Mutations in an antibody Fv directed at an HPr family phosphocarrier protein

The binder covered a mostly helical surface of an HPr family phosphocarrier protein from Eubacteriales, where small and nonpolar side chains lay among charged ones. All structures and binding effects described here were computed, and none was measured.

Target sequence: MIKTQVDLRNHNIIGRERAALIASTASRFQSTLTLERDGIVLNLKSMIGLLSQTIPKDGQIWVVADGVDEKDATEAVMKVLQL

Starting Fv: VH: EVQLVESGGGLVQPGGSLRLSCAASGFTLSSSVIHWVRQAPGKGLEWVAATDLQYGLTTYADSVKGRFTISADTSKNTAYLQMNSLRAEDTAVYYCARRYVGGPSGLDYWGQGTLVTVSS VL: DIQMTQSPSSLSASVGDRVTITCRASQSVAIFLAWYQQKPGKAPKLLIYSASSLQSGVPSRFSGSRSGTDFTLTISSLQPEDFATYYCQQDFSGMTFGQGTKVEIK

Backbone model:
């Protein structure tokens, strides 16, 4: 399991196109992939889940990857989240 | 058995239009990403466009933006490439190919290709 | 756009030789790099996906590796059926192919 802090203060609103890109990228990996903050867990592979929440501007937000490809998954998801 | 079959290629004059079809069998189009890739005679591979029906995502190469439109009819399990304002530089064999959504990267199945010739 | 610089553009080799082909991405593509083999008049065939994973049905003499933005396809012992053109391809952001490497019999 890899837990990596991510700064989304400049990207705190996830629109439809960005949610699709994030979910499609995350879905290419076997690992479970989540955004986590203060007990809130958001599935990075779920476009509907991504659209149904707001990301806090001040947040300590974590990408959590767990699986056989967790290192590669973390790299890819960190890049697509910063777009 | 997974198969992709392109059709609709032919000879067309510059400025003309053509629609290519990519009929899929052995898998559901809505669970895959479909790509169009072209190859001019004696040249390398050039990506044209992609559609991810699961996420509603379409993307285009800069060389075809505004002229080509990728679409699909899931009831026919068929993807399409509408090509407008054709130029001589668009002359190529056009392949459709798939990436399974949720699977590894790379295009694991390709059709046989369909030739498009843009010439006076 | 992410540019894929593939080298060499062509090479001559004998059966049994170790062959190495490289691709460099102009920026990170993570693991989203694939290698293809194409024979004249045929569609490309996937060899390697996710930089280093061998596609089902592809002989184990083919392997792929990654060092940062540099990717390598290796054929450990070239066989007669391996004379073809090879392409690398990224699909992290859009899709881009390298220029191709023609492998010819010496």
């Amino acid at each position: 399991m890899i837990k990596t802090q991510v700064d989304l203060r400049n990207h705190n609103i996830i629109g439809r196109e960005r949610a699709a890109l994030i979910a499609s990228t995350a879905s290419r990996f076997q690992s479970t992939l989540t955004l986590e903050r203060d007990g809130i867990v958001l599935n990075l592979k779920s476009m509907i889940g991504l659209l149904s929440q707001t990301i806090p501007k001040d947040g300590q937000i974590w990408v959590v990857a767990d699986g056989v490809d967790e290192k590669d998954a973390t790299e890819a998801v960190m890049k697509v989240l910063q777009l | 058995e997974v198969q992709l079959v392109e059709s609709g290629g032919g000879l067309v004059q510059p400025g003309g239009s053509l629609r290519l079809s990519c009929a899929a069998s052995g898998f559901t189009l809505s669970s895959s990403v479909i790509h169009w890739v072209r190859q001019a005679p004696g040249k390398g591979l050039e990506w044209v466009a992609a559609t991810d029906l699961q996420y509603g995502l379409t993307t285009y190469a800069d060389s075809v933006k505004g002229r080509f439109t990728i679409s699909a009819d899931t009831s026919k399990n068929t993807a399409y490439l509408q090509m407008n304002s054709l130029r001589a530089e668009d002359t190529a064999v056009y392949y459709c190919a798939r990436r399974y959504v949720g699977g590894p990267s790379g295009l694991d199945y390709w059709g046989q290709g369909t030739l498009v010739t843009v010439s006076s | 756009d992410i540019q894929m610089t593939q080298s060499p553009s062509s090479l001559s080799a004998s059966v049994g030789d170790r062959v190495t082909i490289t691709c460099r991405a102009s920026q990170s593509v993570a693991i989203f790099l694939a290698w293809y083999q194409q024979k004249p008049g045929k569609a490309p065939k996937l060899l390697i996906y996710s930089a280093s994973s061998l596609q089902s049905g592809v002989p184990s003499r083919f392997s792929g590796s990654r060092s940062g933005t540099d990717f390598t396809l290796t054929i450990s012992s070239l066989q007669p059926e391996d004379f073809a053109t090879y392409y690398c391809q990224q699909d992290f952001s859009g899709m881009t192919f390298g220029q191709g490497t023609k492998v010819e019999i010496k």

Numbering is sequential along each chain. Binder residues are marked heavy or light, and unmarked residues belong to the target. At the start, the heavy chain met A23, S24, S27, R28 and M47. The light chain covered T25, R28, F29 and the helix running from D72 to K79, with salt bridges from light D91 to R28 and light R66 to E75. Each step mutated the incumbent, the best design to that point, and was compared with it.

Step 1 combined heavy Y55I and light A30G. The tyrosine, in CDR-H2, had rested on A23, S24 and M47 and hydrogen-bonded to S27, while the CDR-L1 alanine lay against E75 and A76. The variant was dropped, as it was predicted to bind far worse. It could not be placed reliably on the target, so its contacts were unknown. Removing nonpolar surface from both chains at once may have been too costly.

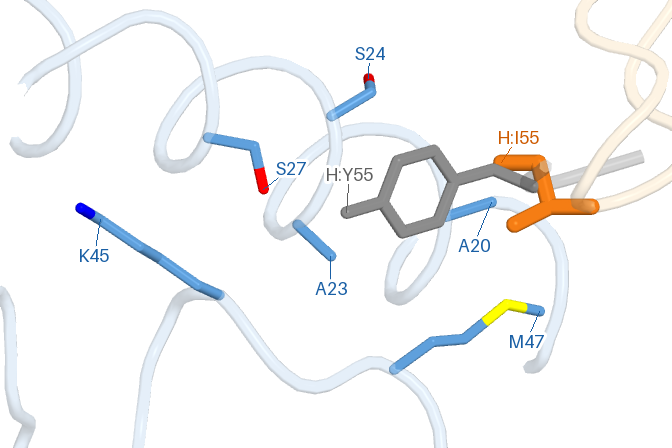
Heavy Y55I, overlaid on the earlier pose near A23, S24, S27 and M47, with the old side chain gray, the new one orange and target residues blue. Here and below, any dashes link polar atoms that lie close in one sampled model; the text follows the consensus of the predictions, so the two can differ.

Step 2 made heavy G102A in CDR-H3, where the glycine had no consistent contact with the target. Predicted binding improved, and the variant became the incumbent. The alanine only grazed S27 and R28, so contacts explained little, although replacing glycine may have steadied the loop.

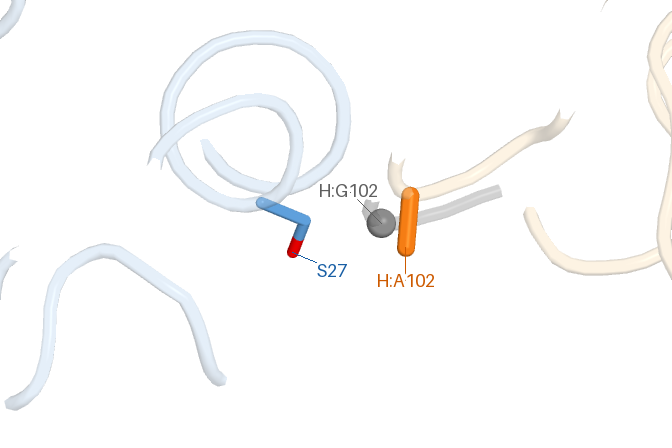
Heavy G102A beside S27.

Step 3 made light F92W in CDR-L3, where the phenylalanine had leaned on K79. The mutation was of interest because it impaired predicted binding, and it was not kept. Tryptophan reached A76 and V80 as well as K79, but neighboring light D91 lost its backbone hydrogen bond to R28. In this background, the larger ring may have nudged the loop out of place.

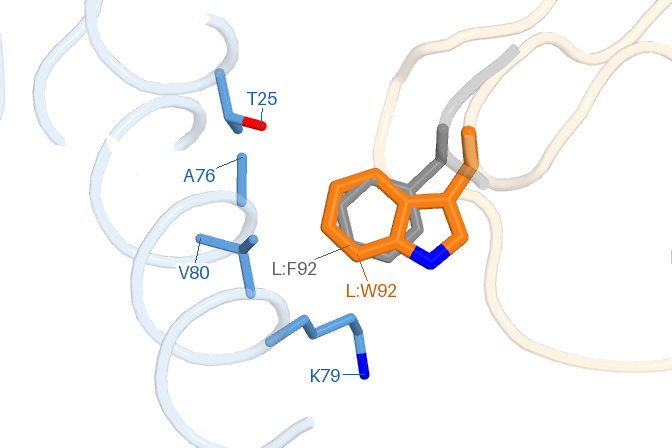
Light F92W among T25, A76, K79 and V80.

Step 4 paired heavy Y55F with light A30V, altering the tyrosine that met A23, S24, S27 and M47 and the alanine beside E75 and A76. Introducing them gave an improvement in predicted binding, and both were carried forward. Phenylalanine gave up the hydrogen bond but lay against all the same residues, and valine extended to D72 and K79. Either or both could have helped through a closer nonpolar fit.

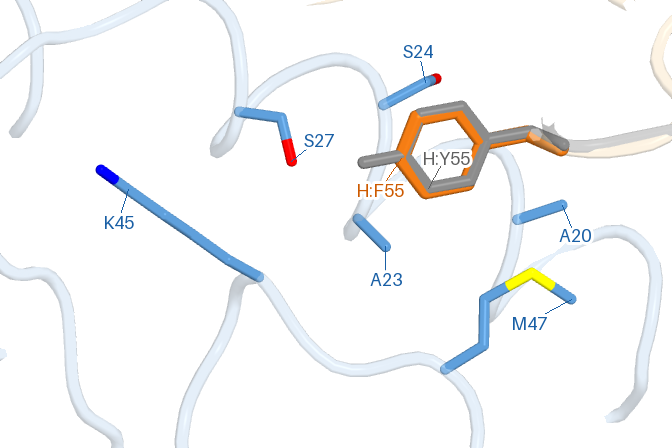
Heavy Y55F near A23, S24, S27 and M47.

Step 5 combined light S28N and light F32Y in CDR-L1. In the incumbent, the serine hydrogen-bonded to E75 and touched K79, and the phenylalanine sat against R28 and F29. The variant was rejected, with much worse predicted binding. No dependable model of the complex emerged. A hydroxyl forced into a snug site was one possible cause, but the asparagine could not be excluded.

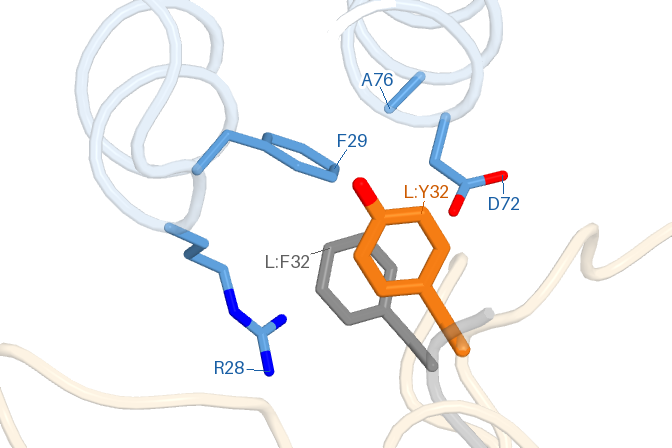
Light F32Y, overlaid on the earlier pose near R28, F29, D72 and A76.

Step 6 made heavy F55Y and light V30S. The phenylalanine had covered A23, S24, S27 and M47, and the valine had spanned D72, E75, A76 and K79. Predicted binding deteriorated sharply, and the incumbent stood. Tyrosine regained the hydrogen bond to S27 but lost M47, while serine merely brushed D72, E75 and A76. The polar groups apparently failed to repay the lost packing.

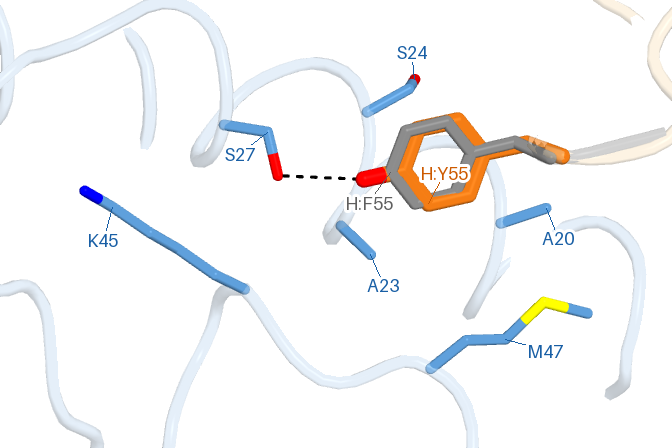
Heavy F55Y near A23, S24, S27 and M47.

Step 7 combined light F32Y and light F92W, replacing the rings that lay against R28 and F29 and against A76 and K79, respectively. The pair was notable for severely impairing predicted binding and was discarded. Its position on the target was uncertain. Both variants containing light Y32 had now behaved this way, which cast suspicion on the hydroxyl without isolating it.

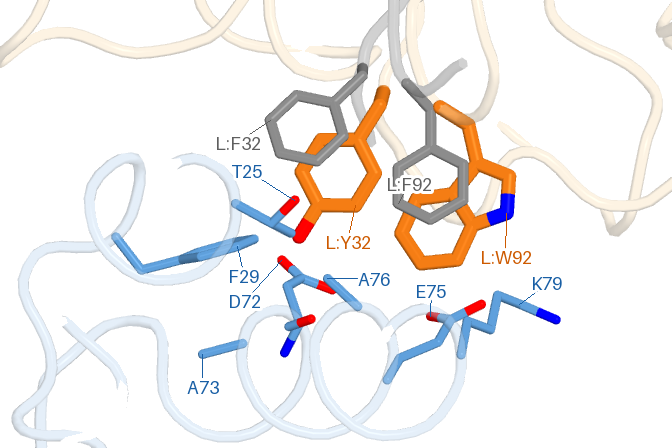
Light F32Y and F92W, overlaid on the earlier pose near T25, F29, A76 and K79.

Step 8 combined heavy Y100E and light F92W. The CDR-H3 tyrosine had made no lasting target contact, and the phenylalanine touched A76 and K79. What followed was a gain in predicted binding, and both mutations entered the incumbent. Tryptophan added T25, and heavy G103 formed a backbone-to-backbone hydrogen bond with S27. Light S28 let go of E75 and K79, and light V30 of D72. The glutamate had no consistent contact, so any effect from it was probably indirect. Since tryptophan alone had hurt in an earlier background, its value seemed to depend on context, and neither mutation could take sole credit.

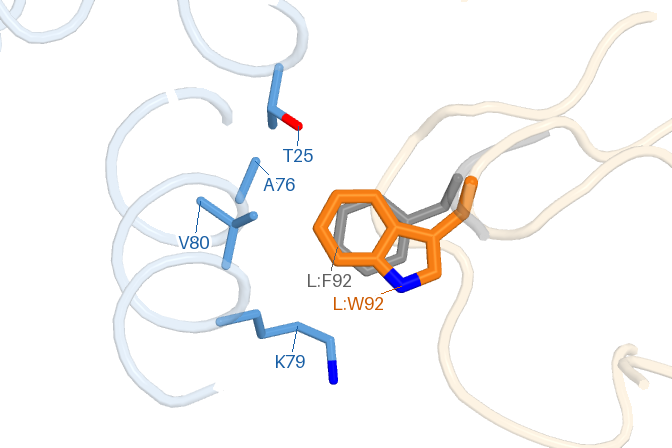
Light F92W among T25, A76, K79 and V80.

Step 9 made heavy F55L, removing the ring that covered A23, S24, S27 and M47. The variant was set aside, as it was predicted to bind worse. Leucine kept S24 and M47 and reached A20, but left A23 and S27. Although heavy S105 gained a backbone hydrogen bond to R28, the result suggested that a flat ring suited this patch of small residues better than a branched chain.

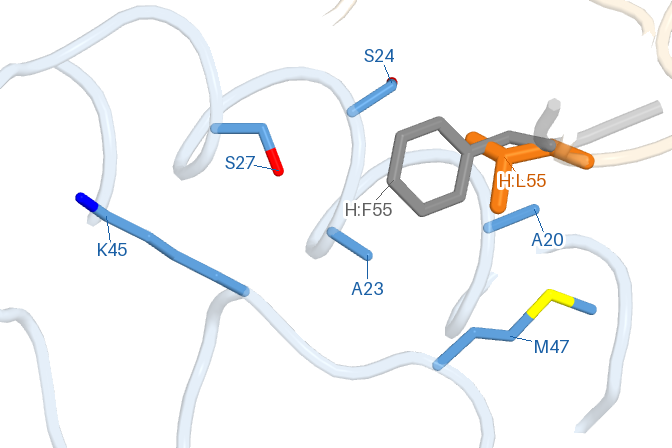
Heavy F55L near A20, A23, S24, S27 and M47.

Step 10 paired heavy F55Y with heavy G103K, changing the same ring and the glycine whose backbone bonded to S27. Computed binding fell below that of the incumbent, which was retained. Tyrosine again hydrogen-bonded to S27 and lost M47. Lysine lacked the backbone bond and only skimmed R28, whose positive charge may have repelled it.

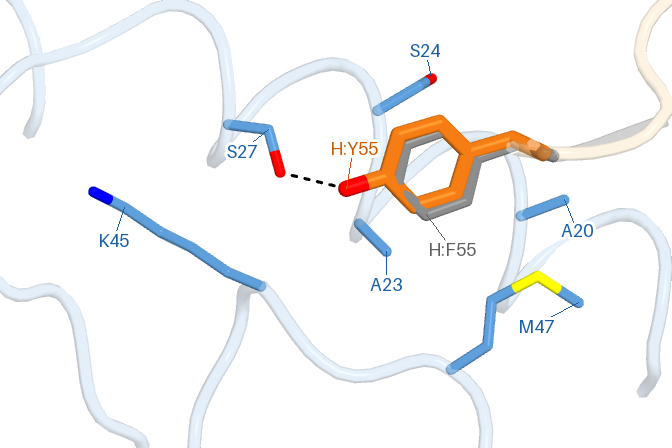
Heavy F55Y near A23, S24, S27 and M47.

Step 11 combined heavy S105G and light I31V. The CDR-H3 serine had been in faint contact with R28, and the CDR-L1 isoleucine lay against F29 and D72. The pair was informative because it left predicted binding about the same, and it was not adopted. Glycine made a backbone hydrogen bond to R28, while the shorter valine kept D72 but lost F29. These effects may have canceled, or both may have been minor.

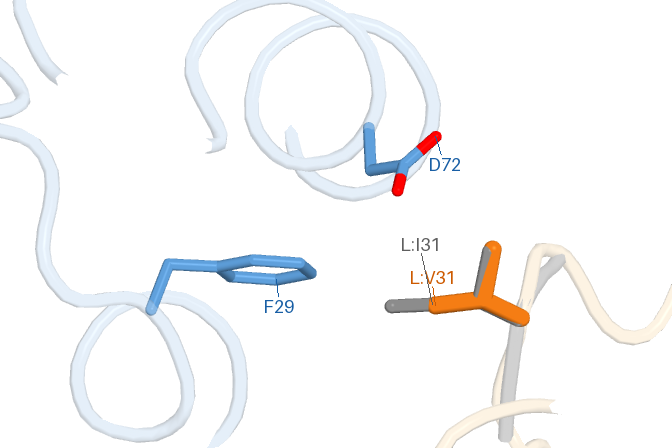
Light I31V beside F29 and D72.

Step 12 made heavy D52I and light D91Y. The heavy-chain aspartate, in CDR-H2, had scarcely reached S24, whereas the light-chain one, in CDR-L3, formed the salt bridge with R28. Their introduction brought a large decline in predicted binding, and neither was kept. Isoleucine remained marginal at S24. Light Y91 and light W92 made backbone hydrogen bonds to R28, but the salt bridge was gone. Heavy F55 also lost S27, heavy R99 lost R28, and light I31 lost F29. Leaving R28 without its counter-charge was the likeliest cause.

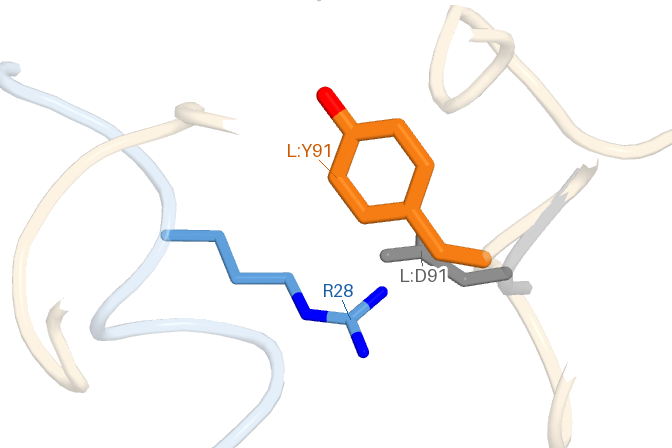
Light D91Y beside R28.

Step 13 made light V30F, where the valine rested on E75 and A76. The variant was dropped, with far worse predicted binding. Phenylalanine touched the same residues, and light R66 gained a salt bridge with D72. However, light I31 lost F29 and D72, and heavy G103 lost its bond to S27. The ring was probably too bulky and shifted the Fv on the target.

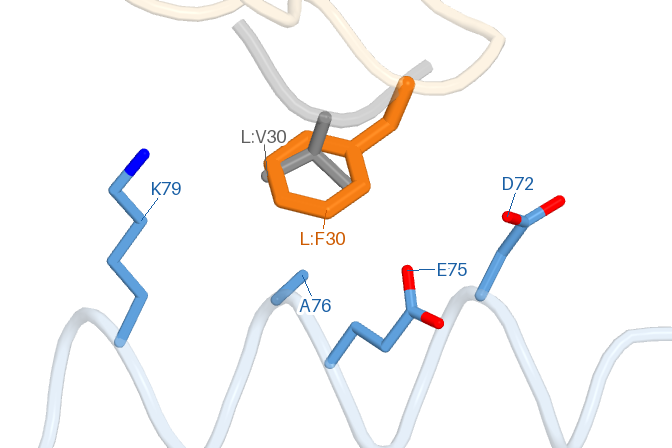
Light V30F near D72, E75, A76 and K79.

Step 14 combined heavy R99D and light D91Q. The CDR-H3 arginine had lain against R28 despite their like charges, and the aspartate was salt-bridged to R28. Predicted binding deteriorated greatly, leaving the incumbent in place. Heavy D99 took over the salt bridge and heavy E100 made a backbone hydrogen bond to R28, but light Q91 had no stable contact and heavy G103 lost its bond to S27. An acid on the heavy chain apparently could not replace the original arrangement around R28.

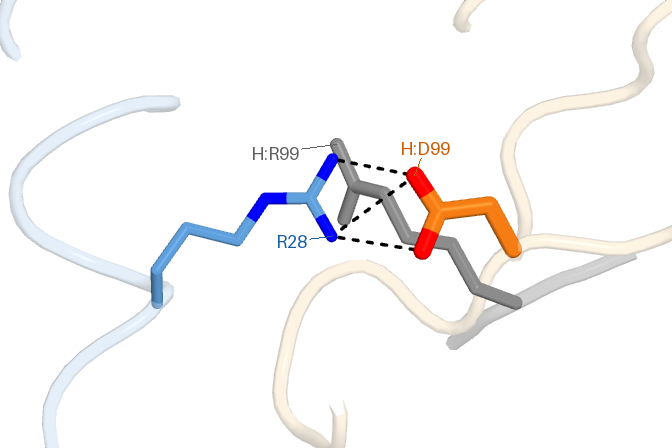
Heavy R99D beside R28.

Step 15 made heavy G103S and heavy S105P, replacing the glycine bonded to the S27 backbone and the serine that grazed R28. The pair was instructive in that it impaired predicted binding, and it was not retained. The new serine only brushed S27 and R28, and proline was similarly marginal at R28. As with lysine at heavy 103, the backbone bond disappeared, suggesting that it relied on a conformation most accessible to glycine.

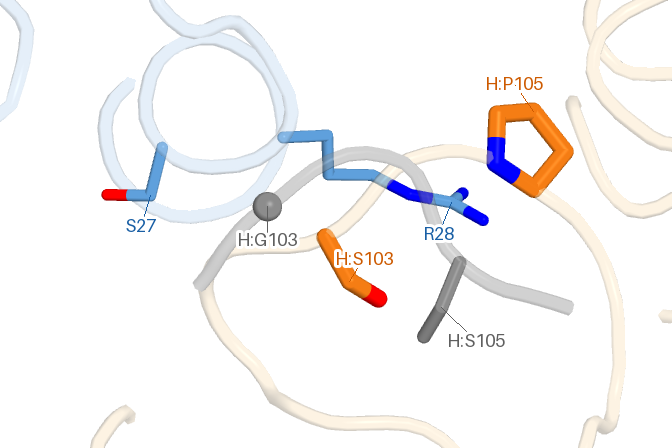
Heavy G103S and S105P beside S27 and R28.

Step 16 combined light V30S and light W92I. The valine had touched E75 and A76, and the tryptophan T25, A76 and K79. The result was a decline in predicted binding, and the incumbent was unchanged. Serine kept those contacts and hydrogen-bonded to the D72 backbone, while isoleucine lost T25. Light Q27 and light S28 gained hydrogen bonds to K79 and E75, respectively. Such bonds compete with water and probably did not offset the reduced nonpolar surface.

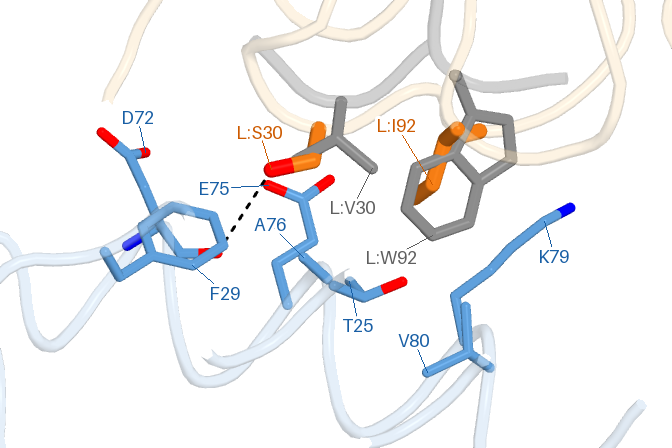
Light V30S and W92I near T25, D72, E75, A76 and K79.

Step 17 made heavy F55I and heavy A102L. The ring had covered A23, S24, S27 and M47, and the alanine lightly touched S27. The variant was not kept, being predicted to bind worse. Isoleucine met only A20 and M47, heavy L57 lost A20, and the new leucine still just grazed S27. The outcome agreed with the inferred preference for a ring at heavy 55, though the mutations were not separated.

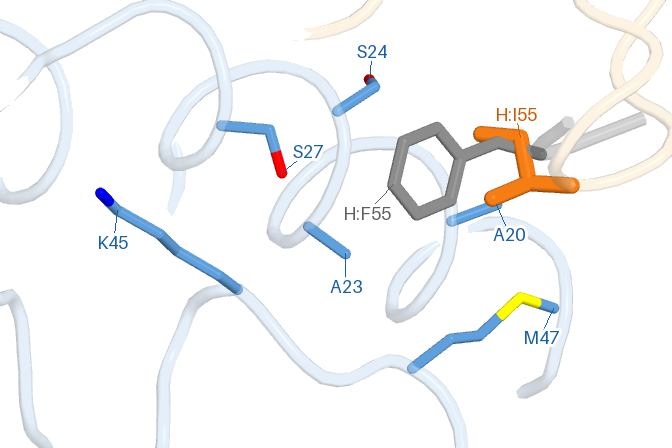
Heavy F55I near A20, A23, S24, S27 and M47.

The best design overall was that of step 8, carrying heavy Y55F, Y100E and G102A and light A30V and F92W. It was predicted to bind far better than the starting Fv, with a confidently modelled interface.

Final Fv: VH: EVQLVESGGGLVQPGGSLRLSCAASGFTLSSSVIHWVRQAPGKGLEWVAATDLQFGLTTYADSVKGRFTISADTSKNTAYLQMNSLRAEDTAVYYCARREVAGPSGLDYWGQGTLVTVSS VL: DIQMTQSPSSLSASVGDRVTITCRASQSVVIFLAWYQQKPGKAPKLLIYSASSLQSGVPSRFSGSRSGTDFTLTISSLQPEDFATYYCQQDWSGMTFGQGTKVEIK

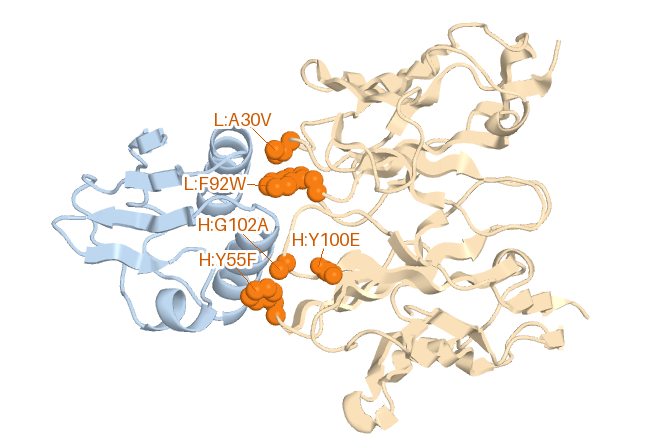
The final complex, with the target pale blue, the binder pale orange and side chains that differ from the start shown as orange spheres.

On the heavy chain, the predictions favored phenylalanine at 55, lying across A23, S24, S27 and M47, over aliphatic side chains and, less certainly, tyrosine. They favored alanine over glycine at 102, and glycine at 103 for its backbone bond to S27. Glutamate at 100 accompanied a gain without a clear contact of its own.

On the light chain, they favored aspartate at 91 to pair with R28, phenylalanine at 32 against R28 and F29, and a compact nonpolar residue such as valine at 30 against E75 and A76. Tryptophan at 92 covered T25, A76 and K79 but was favored only in the final context. Light I31 against F29 and D72, heavy R99 against R28, heavy L57 against A20 and the light R66 salt bridge to E75 completed the interface, though none was tested alone. The predictions argued against a bulky ring at light 30 and, from paired mutations, against tyrosine at light 32, losing the acid at light 91, and trading nonpolar contact for additional hydrogen bonds.